# Shaping an antibody against a DUF1858 domain-containing protein

The binder, an antibody Fv, covers a mostly helical surface of a DUF1858 domain-containing protein, where methionines lie among threonines, lysines and an aspartate.

Target sequence: MYIDLNKSIYDLCKEDPKIIEIMNTLGFTDITKPAMMNTVGKMMTISKGARMKNIDITTIKNRFIEQGYNIGEAKEDPK

Starting design: VH: QVQLVQSGAEVKKPGESVKVSCKASGYPFDLALAHWVRQAPGQGLEWMGWIFLGNGKKQYNEKFKGRVTITADKSTSTAYMELSSLRSEDTAVYYCARIDLDSEYWGQGTTVTVSS VL: DIQMTQSPSSLSASVGDRVTITCKASQNIKKYLAWYQQKPGKAPKLLISSFGTLQSGVPSRFSGSGSGTDFTLTISSLQPEDFATYFCQQDYTETYTFGQGTKVEIK

Numbering is sequential along each chain. All structures and outcomes here are a model's predictions, unverified by measurement. Each mutant is made from, and compared with, the best design so far, and its changes are kept only where stated.

## Mutant 1

Problem: Are heavy-chain D30->N and light-chain Y96->F bad news for binding?

Solution: No, the prediction is neutral. Heavy-chain position 30 makes no lasting contact either way. Light-chain F96 rests on target A35 as tyrosine does, so the hydroxyl seems dispensable.

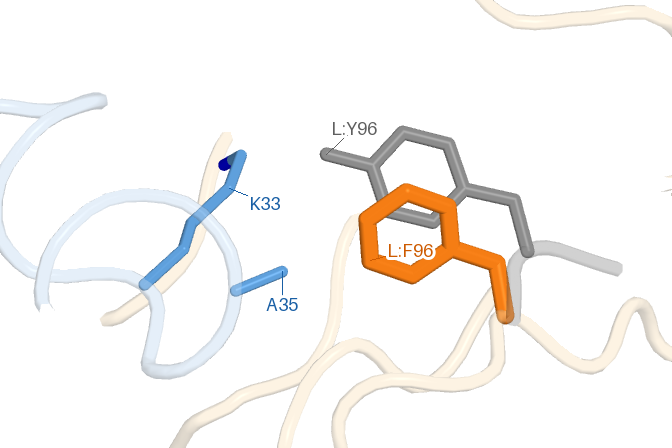
Light-chain Y96->F near target K33 and A35, with the old side chain gray, the new orange and target residues blue. Throughout, dashed lines are the polar contacts of just the one model drawn; only those that persist from model to model count as bonds in the text.

## Mutant 2

Problem: Does heavy-chain W50->E leave binding better or worse?

Solution: Worse, in the model. Tryptophan lies against target A35 and T39, whereas glutamate only grazes A35. Losing that broad ring probably outweighs new contacts from light-chain F51 to target E21 and N24.

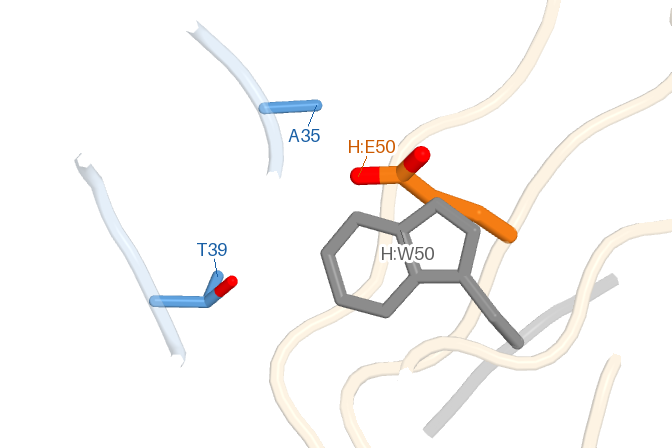
Heavy-chain W50->E near target A35 and T39.

## Mutant 3

Problem: After heavy-chain L31->Y and light-chain T93->S, does the binder attach better?

Solution: Yes, it is predicted to, and both changes are kept. Tyrosine preserves leucine's contacts with target M43, M44 and M52 and reaches K48, adding a hydrogen bond. Light-chain position 93 stays off the target, so tyrosine is the likelier cause, though it is not tested alone.

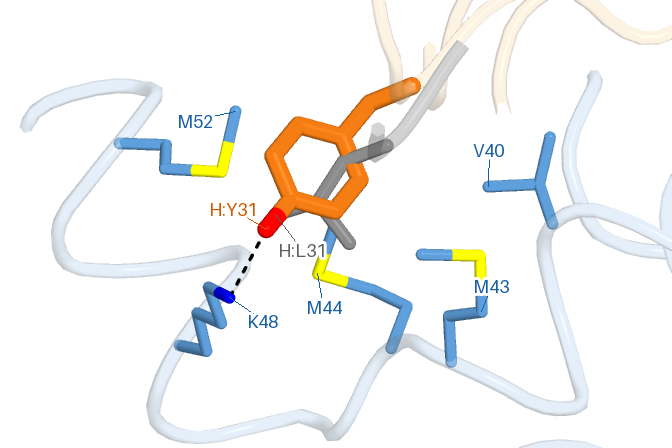
Heavy-chain L31->Y near target M43, M44, K48 and M52.

## Mutant 4

Problem: Are heavy-chain Y31->D and D100->M, with light-chain S49->N, likely to strengthen binding?

Solution: No, they are expected to weaken it. Heavy-chain D31 forms a salt bridge with target K48 but leaves M43, and heavy-chain M100 forfeits the bridge to target K53. Hydrogen bonds from light-chain N49 to target D30 and K33 apparently cannot compensate.

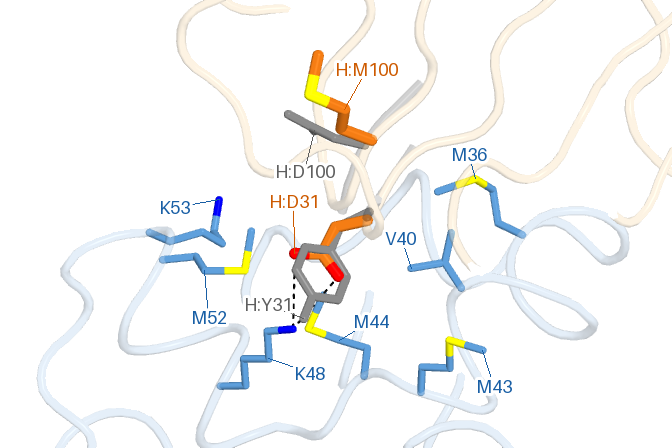
Heavy-chain Y31->D and D100->M near target M43, K48 and K53.

## Mutant 5

Problem: Does heavy-chain F52->W help or harm binding?

Solution: Neither, really, as modelled. Both rings cover target T39, V40 and M43, and the larger one finds no new partner.

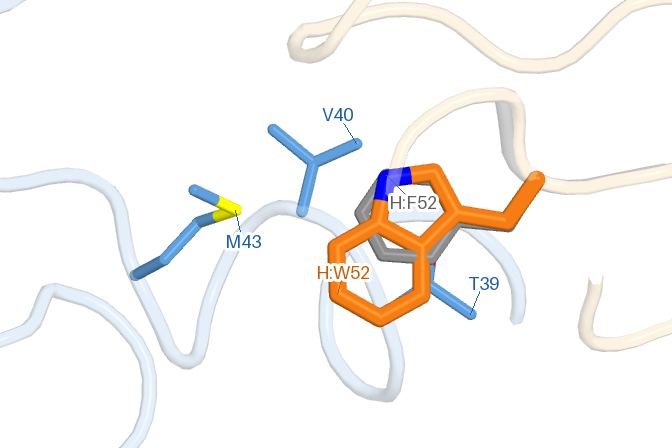
Heavy-chain F52->W near target T39, V40 and M43.

## Mutant 6

Problem: Are heavy-chain F52->V and light-chain T53->K bad news?

Solution: Yes, predicted binding suffers. Valine reaches target T39 but not V40 or M43, and heavy-chain L33 slips off target T39. The lysine adds a hydrogen bond to the backbone of target G27, so lost hydrophobic contact is the likelier culprit.

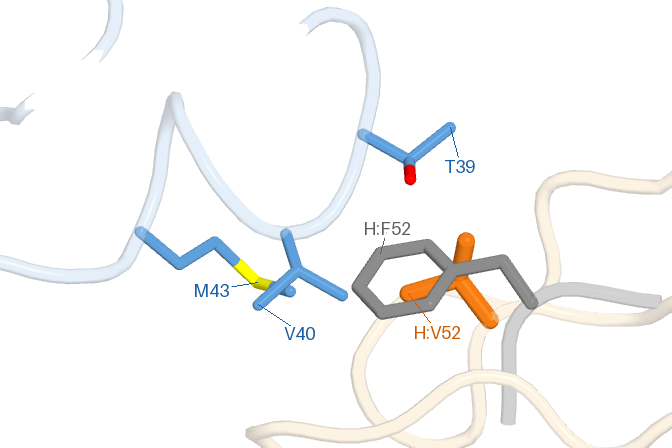
Heavy-chain F52->V near target T39, V40 and M43.

## Mutant 7

Problem: Is binding better or worse with heavy-chain I99->D and L101->K, plus light-chain D91->N?

Solution: Neither; computed binding looks about equal. The salt bridge to target K33 passes from light-chain D91 to heavy-chain D99. Heavy-chain position 101 loses its backbone hydrogen bonds, but lysine's long stem still lies on target I31 and M44, perhaps standing in for leucine.

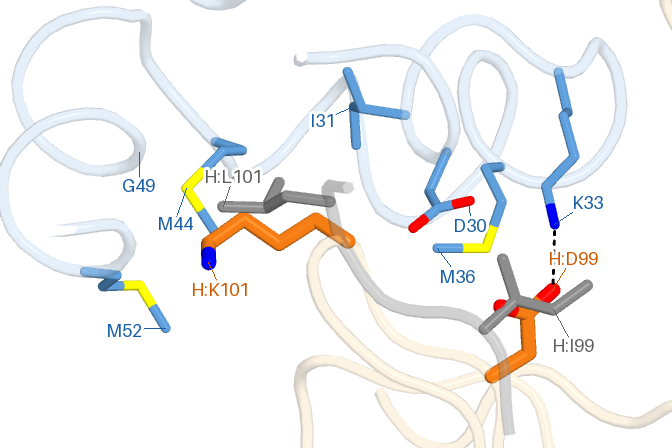
Heavy-chain L101->K and I99->D near target I31, K33 and M44.

## Mutant 8

Problem: Does the binder attach better after heavy-chain F52->T and K57->N?

Solution: No, it is predicted to attach less well. Threonine, like valine, holds target T39 and abandons V40 and M43. Heavy-chain position 57 only brushes the target either way, which again points to the missing ring.

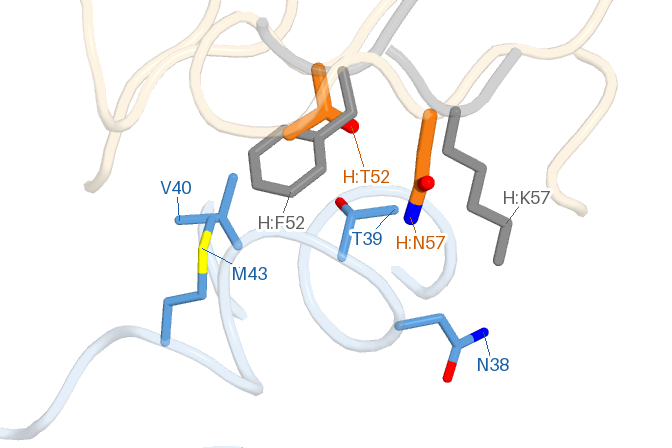
Heavy-chain F52->T and K57->N near target N38, T39, V40 and M43.

## Mutant 9

Problem: Should heavy-chain Y27->S and Y31->F, with light-chain Y96->N, strengthen binding?

Solution: No, the expected effect is neutral. Phenylalanine loses the hydrogen bond to target K48 but keeps tyrosine's packing and adds target V40. The other changes give up light contacts with target M52 and K53, and packing against A35, at no evident net cost.

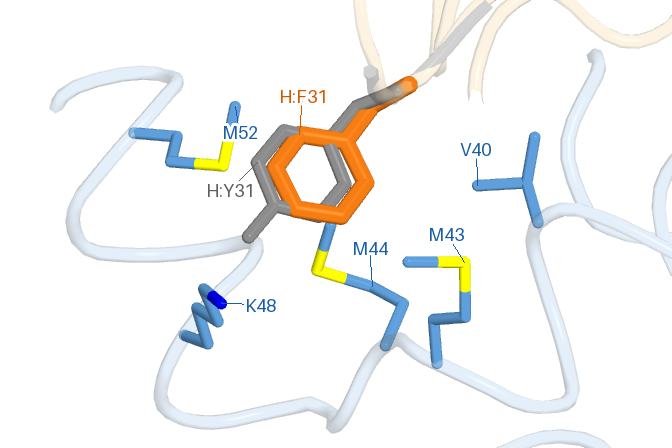
Heavy-chain Y31->F near target V40, M43, M44 and K48.

## Mutant 10

Problem: Do heavy-chain F52->W and light-chain S49->N and T53->Y help or harm?

Solution: Neither, the model suggests. Tryptophan covers the same patch, asparagine hydrogen-bonds to target T29, D30 and K33, and tyrosine reaches target N24. Losses may offset these gains: heavy-chain Y31 drops its bond to target K48, and light-chain F51 leaves target N24.

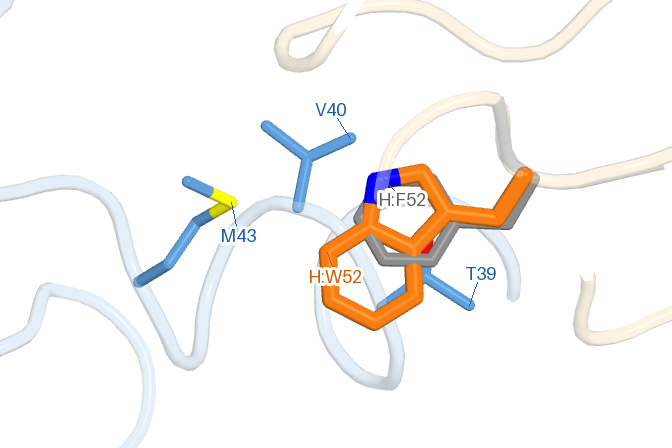
Heavy-chain F52->W near target T39, V40 and M43.

## Mutant 11

Problem: Are heavy-chain Y27->F, Y31->M and I99->V bad news?

Solution: No, predicted binding holds about level. Methionine retains target M43 and M44, valine matches isoleucine against target D30 and M36, and phenylalanine has no lasting contact. A ring therefore seems optional at heavy-chain position 31.

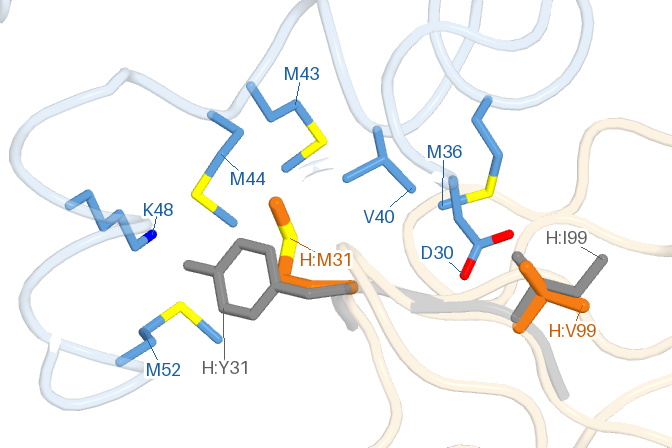
Heavy-chain Y31->M and I99->V near target D30, M36, M43 and M44.

## Mutant 12

Problem: Do light-chain F51->I and Y96->W leave binding better or worse?

Solution: Neither; modelled binding is about the same. Isoleucine lets go of target I20, E21 and N24, and tryptophan of target A35, suggesting that these contacts contribute little.

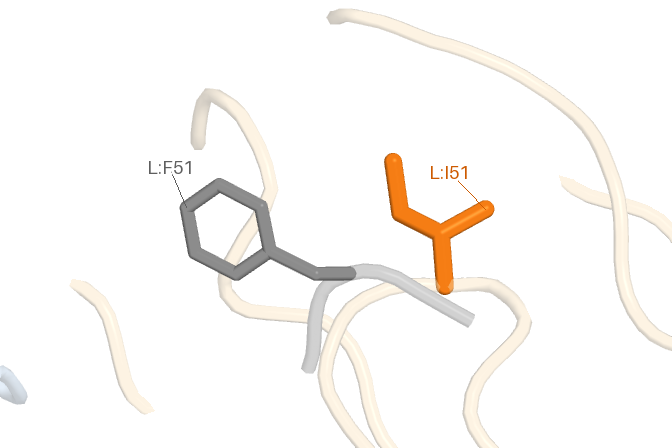
Light-chain F51->I, with the old binder laid onto the new pose and no target residue close enough to draw.

## Mutant 13

Problem: After heavy-chain E104->N and light-chain F51->H and Y96->G, does the binder attach better?

Solution: No, less well, by prediction. Asparagine removes a negative charge near target D30, but histidine merely skims target N24 and glycine leaves target A35. Mutant 12 tolerates similar losses, so these contacts do not explain the decline. Glycine may loosen its loop, and heavy-chain Y31 also loses packing against target K48.

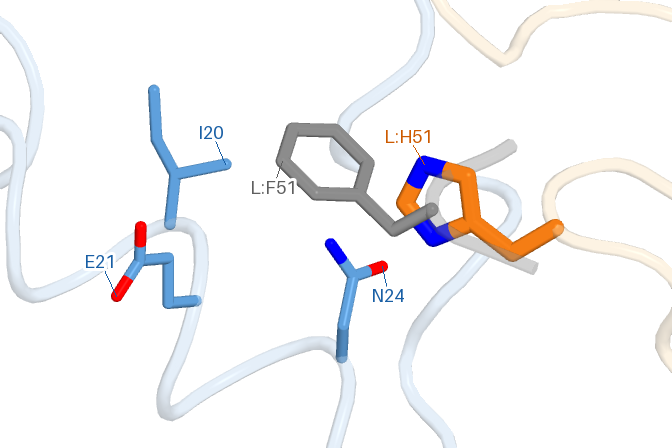
Light-chain F51->H near target I20, E21 and N24.

## Mutant 14

Problem: Are heavy-chain W50->T and light-chain Y32->K likely to strengthen binding?

Solution: No, computed binding weakens. Two rings vanish, the tryptophan from target A35 and T39 and the tyrosine from target P34. Mutant 2 suggests that losing tryptophan could suffice, so the tyrosine's share is uncertain.

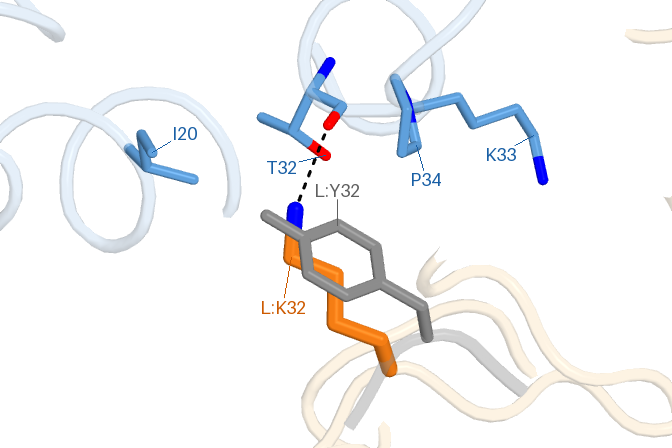
Light-chain Y32->K near target T32, K33 and P34.

## Mutant 15

Problem: Do heavy-chain L101->I and light-chain K30->N and D91->E help or harm?

Solution: Neither, as predicted. Isoleucine preserves leucine's packing and its backbone hydrogen bonds to target D30 and I31, and adds target F28. Glutamate keeps the salt bridge to target K33, while light-chain position 30 stays clear of the interface.

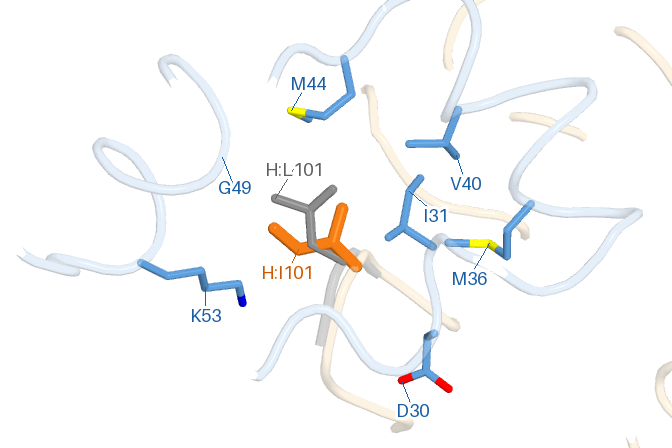
Heavy-chain L101->I near target D30, I31 and M44.

## Mutant 16

Problem: Is heavy-chain L33->H bad news for binding?

Solution: No, good news: predicted binding rises, and the change is kept. Histidine retains contact with target A35, M36 and T39 and adds a hydrogen bond to T39. A ring that both packs and bonds probably suits this partly polar spot. The gain comes even though heavy-chain I99 loses its packing and heavy-chain D100 its salt bridge to target K53.

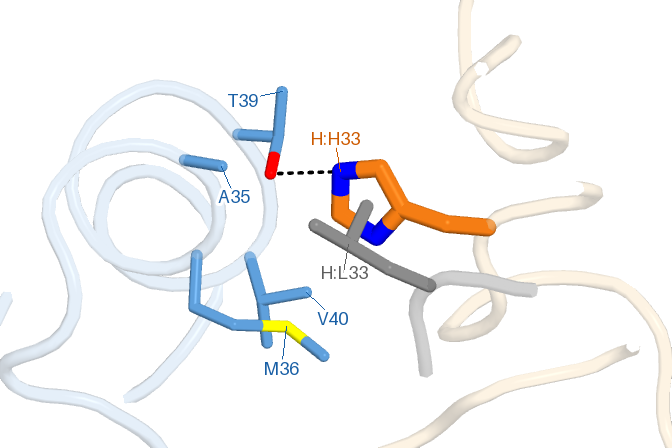
Heavy-chain L33->H near target A35, M36 and T39.

## Mutant 17

Problem: Is binding better or worse with heavy-chain Y31->L and D102->L, plus light-chain T53->K?

Solution: Better, in the model, and all three are kept. Heavy-chain L102 settles against target M52, where aspartate only grazes target D30. This hydrophobic contact may help, but heavy-chain L31 holds only target M43, and the new lysine sits near the like-charged target K53. The contacts explain the gain only partly.

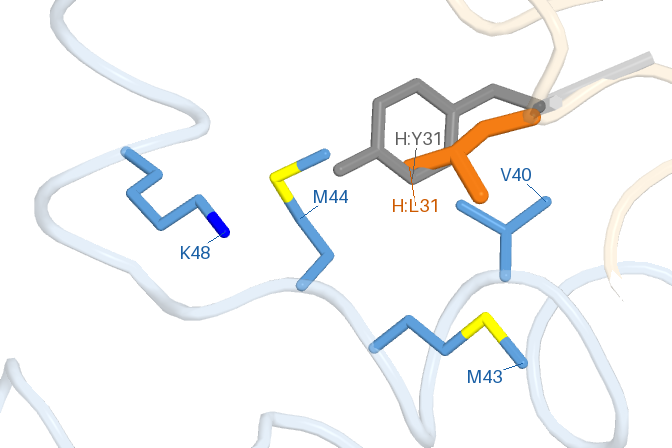
Heavy-chain Y31->L near target V40, M43, M44 and K48.

## What this target wants

Mutant 17 is the overall best, predicted to bind far better than the start. It carries heavy-chain L33->H and D102->L and light-chain T53->K and T93->S.

Final design: VH: QVQLVQSGAEVKKPGESVKVSCKASGYPFDLAHAHWVRQAPGQGLEWMGWIFLGNGKKQYNEKFKGRVTITADKSTSTAYMELSSLRSEDTAVYYCARIDLLSEYWGQGTTVTVSS VL: DIQMTQSPSSLSASVGDRVTITCKASQNIKKYLAWYQQKPGKAPKLLISSFGKLQSGVPSRFSGSGSGTDFTLTISSLQPEDFATYFCQQDYSETYTFGQGTKVEIK

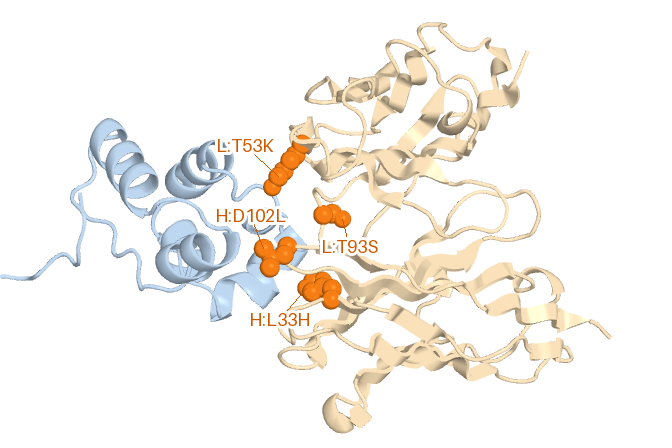
The final complex, with the target pale blue, the binder pale orange and side chains that differ from the start as orange spheres.

The predictions favor heavy-chain rings over the target's stretch from A35 to M43: tryptophan at 50, phenylalanine or tryptophan at 52, and a hydrogen-bonding histidine at 33. They also lean toward hydrophobic bulk at heavy-chain 31, 101 and 102, against the target's methionines. Light-chain 91 pairs with target K33 using either acidic side chain, while light-chain 51 and 96 tolerate some variety.

The predictions disfavor small or charged replacements for heavy-chain W50 and small ones for F52. Aspartate at heavy-chain 31 and glycine at light-chain 96 are also suspect, though neither is tested alone. Extra hydrogen bonds and salt bridges seem most useful when the existing packing survives.